The surface that the binder covered was a short stretch of helix and the loops beside it, with exposed phenylalanine and methionine side chains set among polar and positively charged residues. It belonged to a group I intron endonuclease from Bacillota, possibly a single domain of that protein. All structures and binding effects described here were computed, and however plausible, they remain predictions.

Target sequence: MDRHKELKTLYKQMSFPIGIFQIKNQVNGKTFIGSSKNLNSVFNRHRFQLKMNSHKNKNLQEEWNQYGPEAYSFDILETLKTDDIATENLPDVLASLEEKWLNSLKPYNEHGYNPPPKAKEDSRVS

Starting binder, a 70-residue minibinder: PSLPELVEAVKRAAGDPARVDRAMERLMNEIKRRGNTRLFAQAMAAIDRYYRTGMVDVDIRTLQRLVGAQ

Predicted complex (target, then binder):
């Protein structure tokens, strides 16, 4: 088997499930919603950032430090079936899926850790 | 243990994600204990790339270079 064929086979084996995940504080019910192109590792990535006091979401980091890691659950909410999605469209499809979950769960303020959406700029003015 | 020894532990854990995670935690805790905030940020970036890409060899060589410059 030639080297090019071996590399293509290895690359295919490295493809990862894509979708939407949730990190939830089970004590107060607050949740964090995110998307990932690698759901296999996303929870370990976030868990490691939180353990090292290096998570970019400061409110999640602060409450992780306060409540402890055992207060939190990590769940996959939805995976994308990518067979029918062109690669160039994948970011838009994933963003739309994340927006669906954000609209459903509204994980803002007392309900969660996601930053609240900014007021939509009125396009008729600009 | 020395920082190179802690990086070697990460390398030896290759193939076992749970052992890799524990070895990286020990390394990062020691860097934090030494107060080297620049090295901490650089090593965290390398570890973040490892989680995103899943390619241990790239992260190991970067970690070796970073701790070898100390």
């Amino acid at each position: 088997m030639d080297r090019h064929k071996e590399l293509k086979t290895l690359y295919k084996q490295m493809s990862f499930p894509i979708g939407i995940f949730q990190i939830k504080n089970q004590v107060n019910g607050k949740t964090f919603i995110g998307s990932s192109k690698n759901l296999n590792s996303v929870f370990n990535r976030h868990r490691f950032q939180l353990k090292m006091n290096s998570h970019k979401n400061k409110n999640l980091q602060e409450e992780w430090n306060q409540y402890g890691p055992e207060a939190y659950s990590f769940d996959i909410l939805e995976t994308l079936k990518t067979d029918d999605i062109a690669t160039e469209n994948l970011p838009d499809v994933l963003a739309s899926l994340e927006e669906k979950w954000l609209n459903s769960l509204k994980p803002y303020n007392e309900h969660g850790y996601n930053p609240p959406p900014k007021a939509k700029e009125d396009s008729r003015v600009s | 243990p020395s920082l190179p020894e802690l990086v070697e532990a990460v390398k030896r854990a290759a193939g076992d994600p749970a052992r890799v995670d524990r070895a990286m935690e020990r390394l990062m805790n020691e860097i934090k204990r030494r107060g080297n905030t620049r090295l901490f940020a650089q090593a965290m970036a390398a570890i973040d790339r490892y989680y995103r890409t899943g390619m241990v060899d790239v992260d190991i060589r970067t970690l070796q270079r970073l701790v070898g410059a100390q």

Two binder helices formed the starting interface. From helix 2, M24 and M28 rested on the target's F48, while E25 and K32 reached the target's K51 and M52. From helix 3, M44, I47 and Y51 also met F48, and D48 and R52 lay against the target's R45. A script chose the changes, applying each set to the incumbent, the best design so far. The residues changed were always the binder's, and their partners the target's.

Trial 1 made D21G+E25M+Y51A. D21 had grazed the target's N44 and F48, E25 had formed a salt bridge with K51, and Y51 had lain across N44, R45 and F48 with a backbone hydrogen bond to S41. Predicted affinity fell sharply. No reliable bound structure emerged, plausibly because a charge pair and a broad aromatic surface disappeared together.

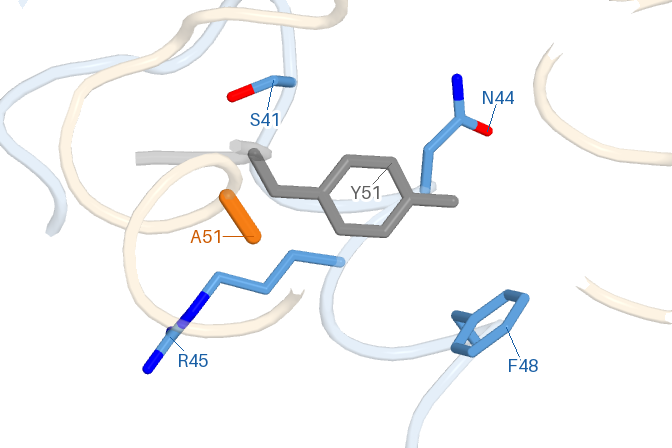
Y51A overlaid on the earlier pose near target S41, N44, R45 and F48, with the old side chain gray, the new one orange and target residues blue. The close-ups each come from a single predicted structure, whose polar contacts are dashed; the text counts only contacts that most of the models share.

Trial 2 combined D21E+D57H. D21 had only brushed the target's N44 and F48, and D57, in helix 4, had no lasting partner. The variant ranked better and became the incumbent. E21 now rested on F48, while H57 stayed clear of the target. Glutamate's extra methylene may have supplied useful reach, though neither change was tested alone.

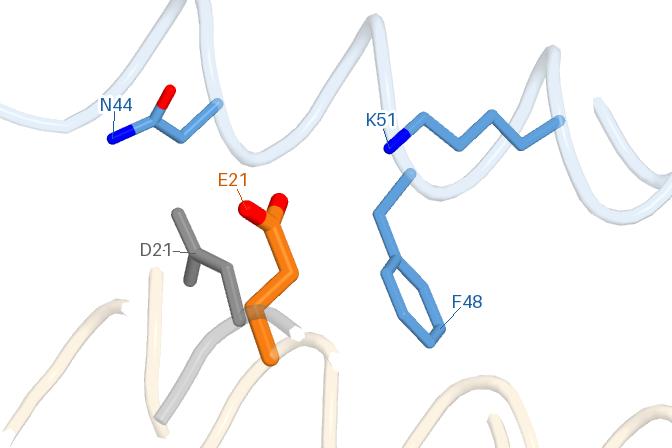
D21E beside target N44, F48 and K51.

In trial 3 the changes were E21Y+M24V+E25Y+I47T. E21, M24 and I47 had all touched the target's F48, and E25 had met K51 and M52. The design scored far below the incumbent and could not be placed with confidence. Shorter side chains at 24 and 47 may have uncovered F48, and tyrosine could not replace the salt bridge.

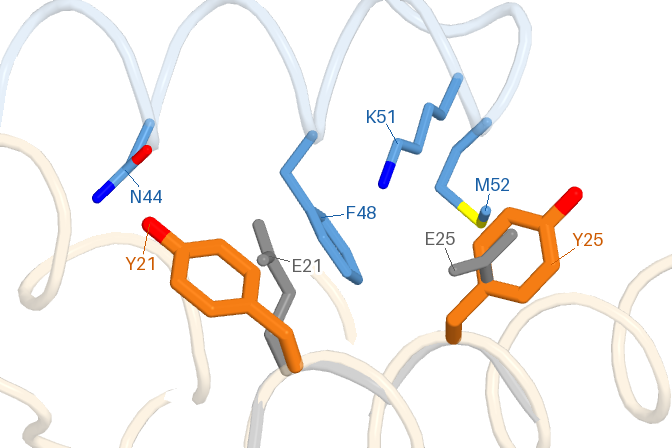
E25Y and E21Y overlaid on the earlier pose near target N44, F48, K51 and M52.

Trial 4 introduced E25L+F40W. Besides its salt bridge, E25 had leaned on the target's K51 and M52, while F40 in helix 3 had touched S54. Predicted affinity decreased. L25 contacted F48, K51 and M52, W40 met M52 and S54, and E21 took over the bridge to K51. However, the binder's M28 left F48, and its M44 and D48 lost Q49, suggesting that the added hydrophobic contact disturbed the existing fit.

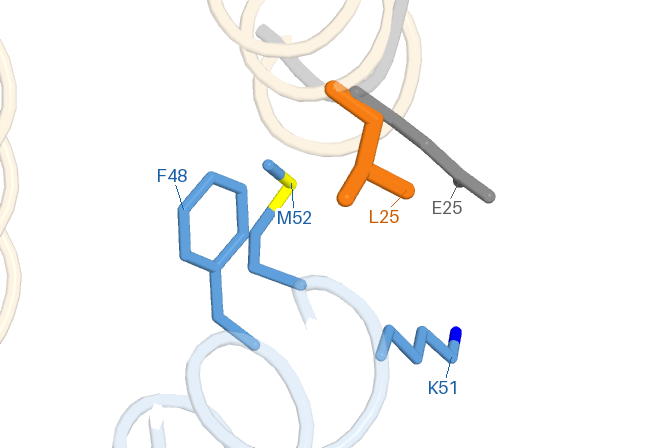
E25L with target F48, K51 and M52.

Trial 5 tested E25R+Y51Q+T53S. E25 had paired with the target's K51, Y51 had covered N44, R45 and F48, and T53 had skimmed F16 and N38. This design ranked far worse, and its placement was uncertain. Arginine would put a positive charge beside K51, and glutamine lacks tyrosine's flat ring, so either could have contributed.

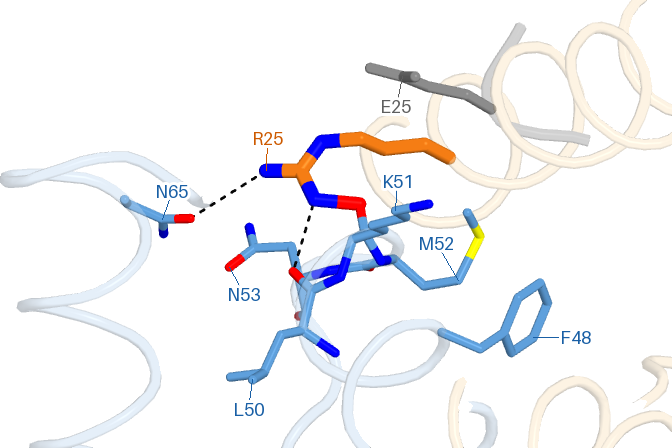
E25R near target F48, K51, M52 and N53.

Trial 6 made A9G+R22K+L63F+G68A, in helices 1, 2 and 4, where none of the old residues had steadily touched the target. Predicted affinity rose, and all four changes were carried forward. The new residues made no lasting contacts either, although the binder's loop residue M55 now met the target's S41 and N44. The helices may have settled differently, but the contacts did not establish a cause.

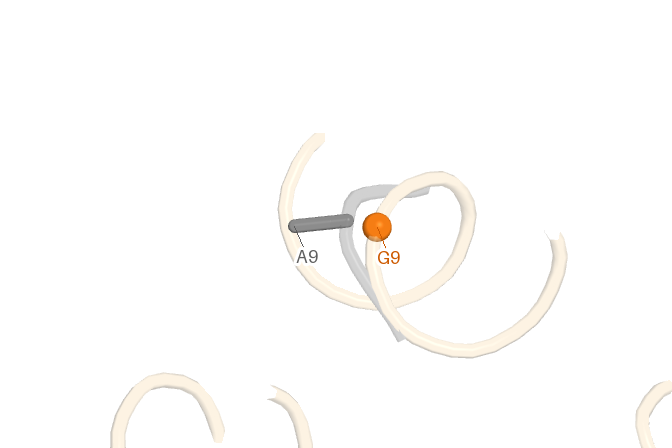
A9G, with no target residue close enough to draw.

Next, trial 7 applied N29L+Y51I+R52Q. N29 in helix 2 had grazed the target's M52, Y51 had spanned N44, R45 and F48, and R52 had lain against R45 despite their like charges. The result scored far below the incumbent. L29 gained a firmer contact with M52, but I51 touched S41, N44 and R45 without reaching F48 or keeping the backbone hydrogen bond. Q52 made only glancing contacts, and the binder's M55 left S41. Any relief from charge repulsion was apparently outweighed by lost packing.

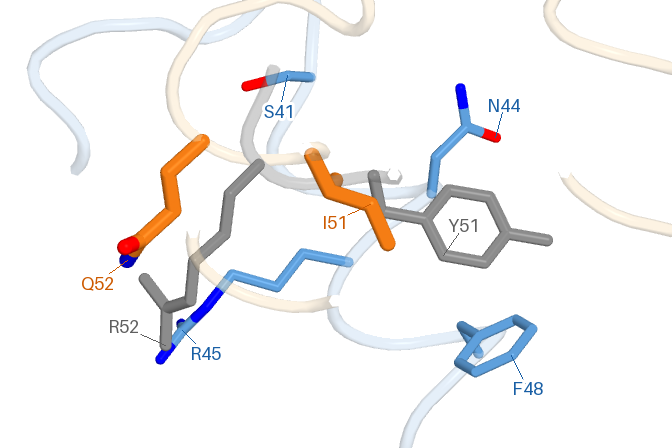
Y51I and R52Q with target S41, N44, R45 and F48.

Trial 8 brought K11R+A41D+D59L, in helices 1, 3 and 4, at positions with no persistent target partner. Predicted affinity increased, making this the incumbent. The new side chains also stayed off the target, yet the interface shifted. The binder's E21 moved from F48 to lie against and hydrogen-bond with the target's N44, Y51 added a backbone hydrogen bond to N38, and M55 lost its contacts. An indirect improvement in fit seemed possible, with no single change identifiable as the source.

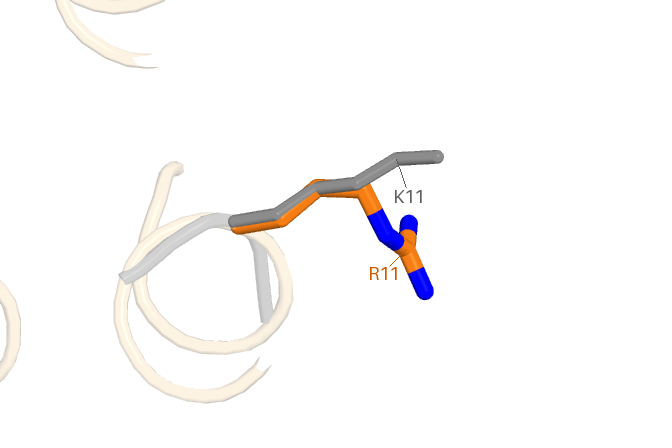
K11R, with the old binder overlaid on the new pose and no target residue close enough to draw.

Trial 9 tried E21Q+R52H+T53S+M55A. E21 had bonded to the target's N44, and R52 had rested on R45 with a backbone hydrogen bond to N38. T53 had brushed F16, and M55 had been free. Predicted affinity fell steeply. Q21 turned to F48 and H52 kept only R45, while S53 and A55 had no steady partners. The binder's D48 also lost its salt bridge to R45, and Y51 its bond to N38, so a weakened polar network was a likely cause.

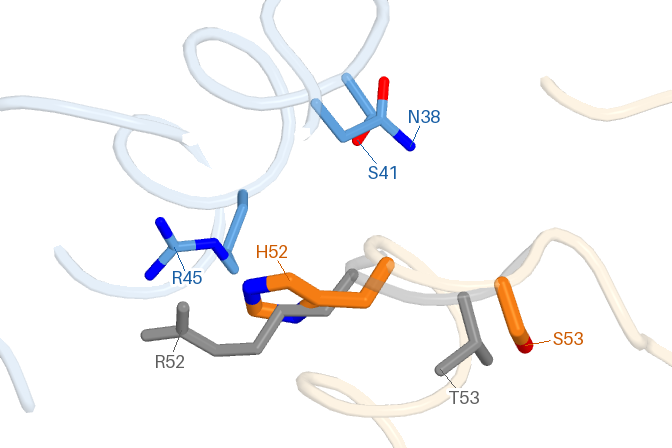
R52H and T53S near target N38, S41 and R45.

Trial 10 made E21H+E25D+M44N+R52I. E21 had engaged the target's N44, E25 its K51 and M52, and R52 its N38 and R45, while M44 had nestled among F48, Q49 and M52. The variant ranked far worse. H21 shifted to F48, D25 kept only the salt bridge, and I52 kept only R45. The binder's new N44 hydrogen-bonded to S54 but lost the methionine's packing, and K32 let go of the target's M52 backbone. Short polar side chains probably covered this hydrophobic patch poorly.

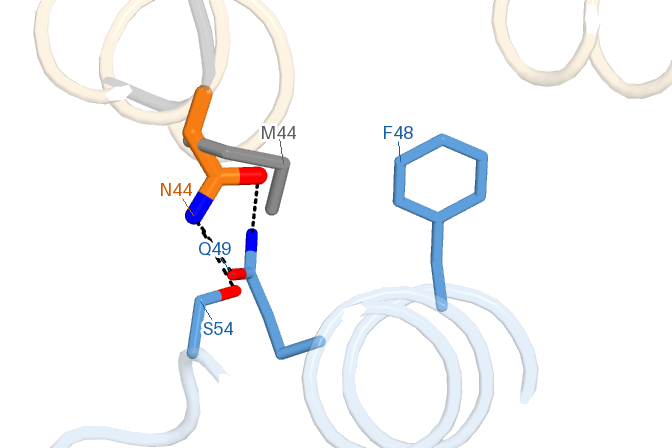
M44N with target F48, Q49 and S54, the old binder overlaid on the new pose.

In trial 11, M24S+Y51M+M55K replaced a methionine on the target's F48, the tyrosine across N44, R45 and F48, and an unengaged loop residue. Predicted affinity decreased. S24 scarcely reached F48, K55 found no partner, and E21 moved from N44 to F48. M51 preserved the tyrosine's packing partners but not its backbone hydrogen bonds. That retained coverage may explain why the loss was milder than in the earlier trials that replaced Y51.

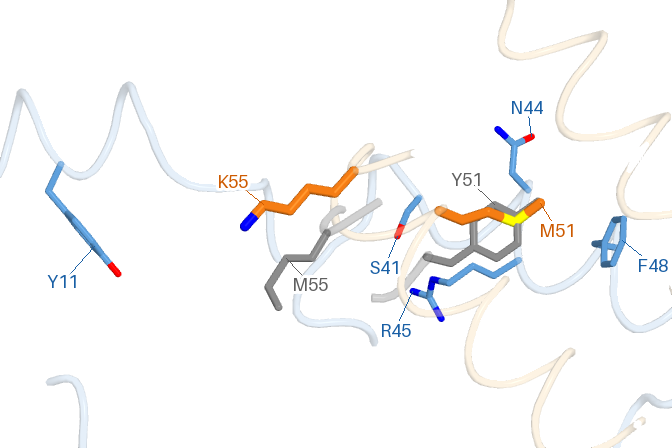
Y51M and M55K near target Y11, S41, N44, R45 and F48.

Trial 12 combined E25Y+K32L+Y51W+M55Y. E25 had paired with the target's K51, K32 had hydrogen-bonded to the M52 backbone, Y51 had covered N44, R45 and F48, and M55 had been free. The design scored far below the incumbent, with no dependable binding geometry. Leucine's side chain cannot donate a hydrogen bond, and the larger aromatic residues may have been hard to accommodate.

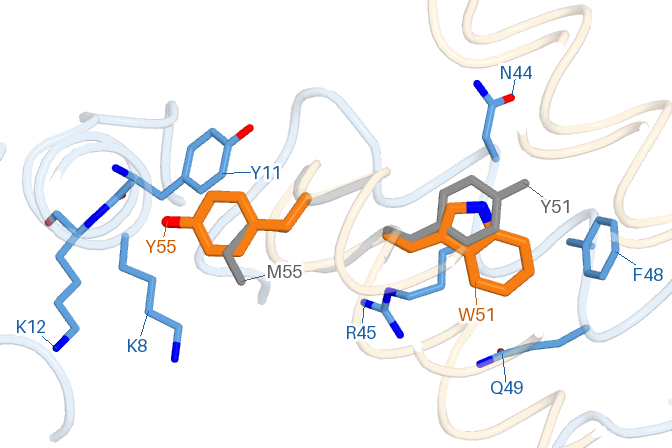
Y51W and M55Y overlaid on the earlier pose near target Y11, N44, R45 and F48.

Trial 13 applied E21K+E25A+F40Y+R52K. The glutamates had engaged the target's N44 and K51, F40 had skimmed M52 and S54, and R52 had met N38 and R45. A large fall in predicted affinity followed, and the complex could not be modelled reliably. Removing two negative charges and adding a positive one probably suited this basic surface badly.

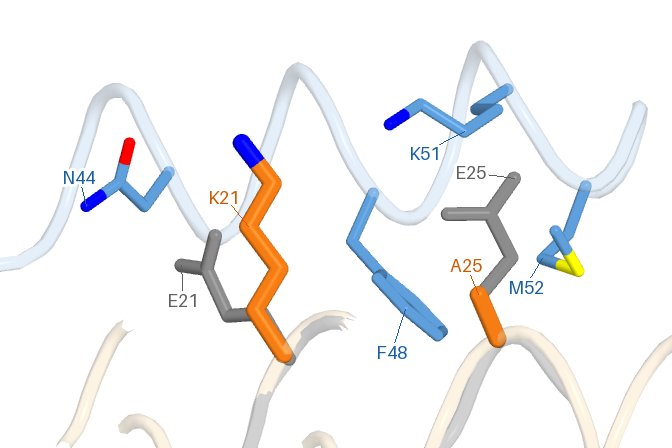
E21K and E25A overlaid on the earlier pose near target N44, F48, K51 and M52.

Trial 14 made E25P+I47R+Y51F. E25 had bridged to the target's K51, while I47 and Y51 had both touched F48. It ranked far worse, leaving no trustworthy contacts to read. Proline could have distorted helix 2, and arginine brought charge into a hydrophobic contact, so the trial said little about the tyrosine's hydroxyl.

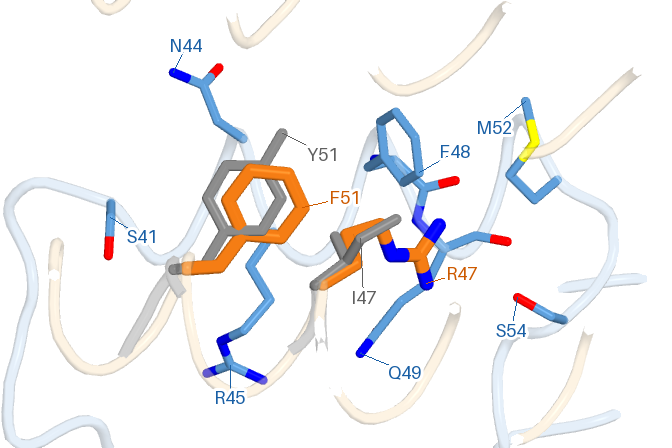
Y51F and I47R overlaid on the earlier pose near target N44, R45, F48 and M52.

Trial 15 introduced E21Q+M44L+D48E. E21 had bonded to the target's N44, M44 had touched F48, Q49 and M52, and D48 had formed a salt bridge with R45 and a hydrogen bond with Q49. Predicted affinity decreased greatly. L44 retained only F48, and Q21 and E48 merely brushed their neighbours. Although each substitution was chemically conservative, side-chain length and shape appeared to matter, since even the preserved charge at 48 did not preserve the bridge.

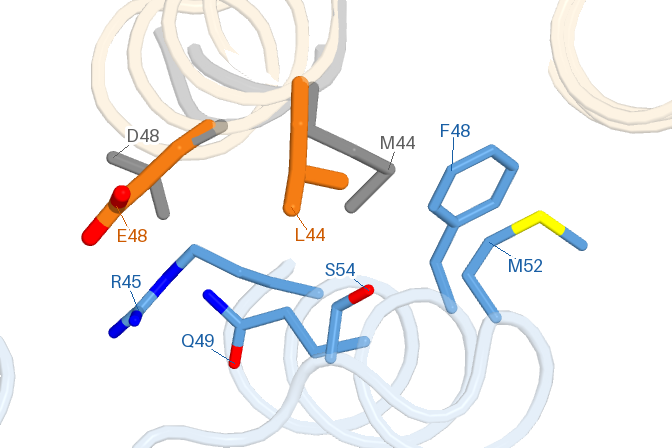
M44L and D48E with target R45, F48, Q49 and M52.

Trial 16 paired D48S+Y51S, a turn apart on helix 3. Both old residues had met the target's R45, with D48 also reaching Q49 and Y51 covering N44 and F48. The variant scored far below the incumbent, and its bound position was unresolved. Serine presumably offered too little, having neither the charge nor the surface of the residues it replaced.

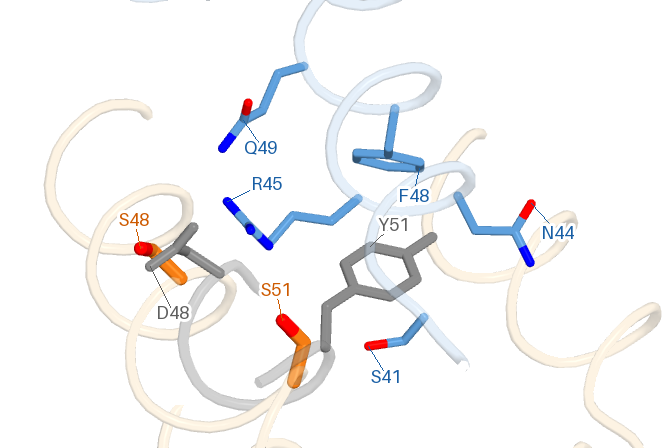
Y51S and D48S overlaid on the earlier pose near target R45, F48 and Q49.

Trial 17 made D41P+A45P+L59V+F63L in helices 3 and 4, where none of the four had a steady target contact. Predicted affinity fell. The replacements stayed off the target too, but the binder's E21 lost its hold on the target's N44. Prolines may have strained helix 3, or the smaller hydrophobic residues may have loosened the fold.

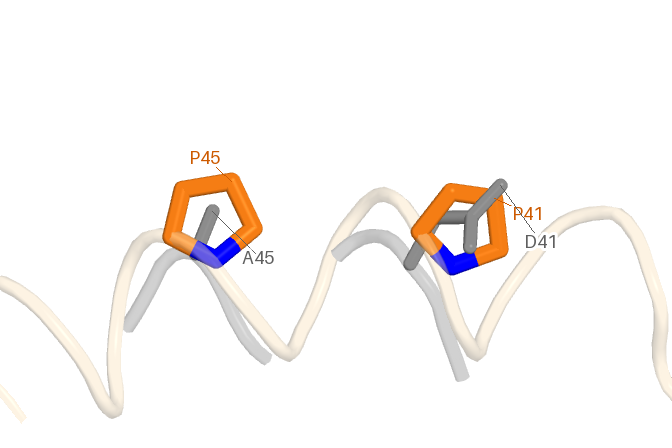
D41P and A45P, with no target residue close enough to draw.

Trial 18 tested E21D+K32H+I47V+R52N. These residues had respectively engaged the target's N44, the M52 backbone, F48, and both N38 and R45. The design ranked far worse and gave no credible pose. Every replacement had less reach, which may have weakened several parts of the interface at once.

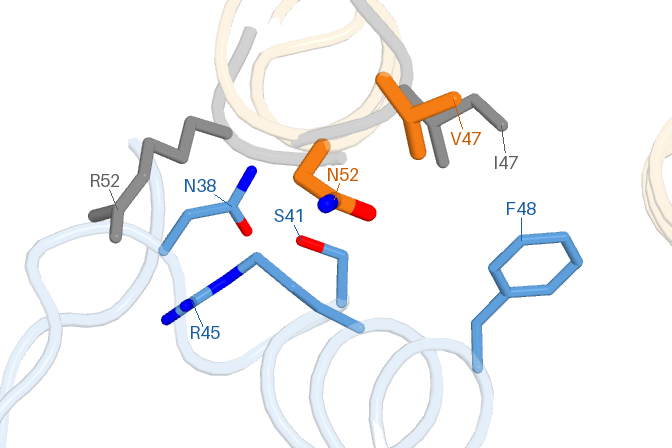
R52N and I47V overlaid on the earlier pose near target N38, S41, R45 and F48.

Trial 19 combined E25A+K32E+Y51H+M55E. E25 and K32 had held the target's K51 and M52, Y51 had lain over N44, R45 and F48, and M55 had been unengaged. Predicted affinity fell a long way, and the arrangement of the complex was uncertain. Alanine could not form the salt bridge, glutamate could not donate lysine's hydrogen bond, and histidine offered a smaller ring, all plausible costs.

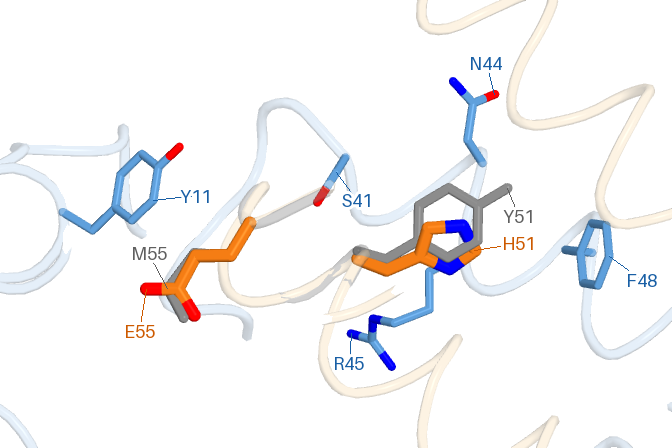
Y51H and M55E overlaid on the earlier pose near target Y11, N44, R45 and F48.

The best design overall was the one from trial 8, carrying A9G+K11R+D21E+R22K+A41D+D57H+D59L+L63F+G68A. It ranked far better than the start, and its interface was predicted with confidence.

Final binder: PSLPELVEGVRRAAGDPARVEKAMERLMNEIKRRGNTRLFDQAMAAIDRYYRTGMVHVLIRTFQRLVAAQ

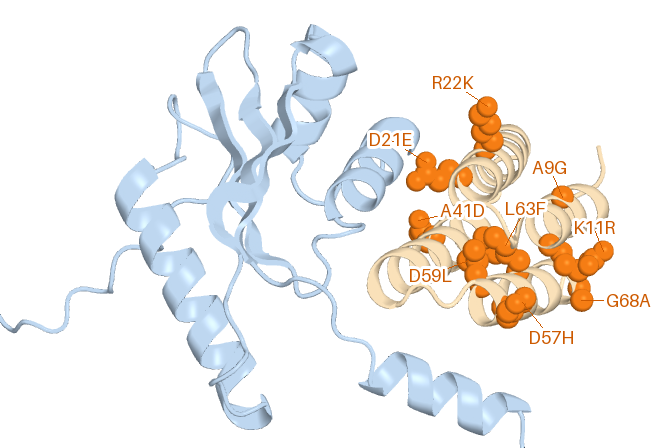
The whole final complex, with the target pale blue, the binder pale orange and side chains that differ from the start as orange spheres.

Because the changes always came in groups, the preferences at individual positions remained inferences. The predictions favored a hydrophobic cover over the target's F48 and M52, supplied by the binder's M24, M28, M44 and I47, with Y51 extending across the target's N44, R45 and F48. Around that cover they favored polar side chains of the right reach: glutamate at 21 for the target's N44, glutamate at 25 for K51, lysine at 32 for the M52 backbone, and aspartate at 48 for R45 and Q49. Arginine at 52 was present in every incumbent despite its positive neighbour.

The predicted gains came with a slightly longer acid at the interface edge and with changes away from the contact surface. The predictions disfavored sets of changes that shrank the hydrophobic side chains, replaced Y51, removed or reversed the acidic charges, or put proline in the binding helices.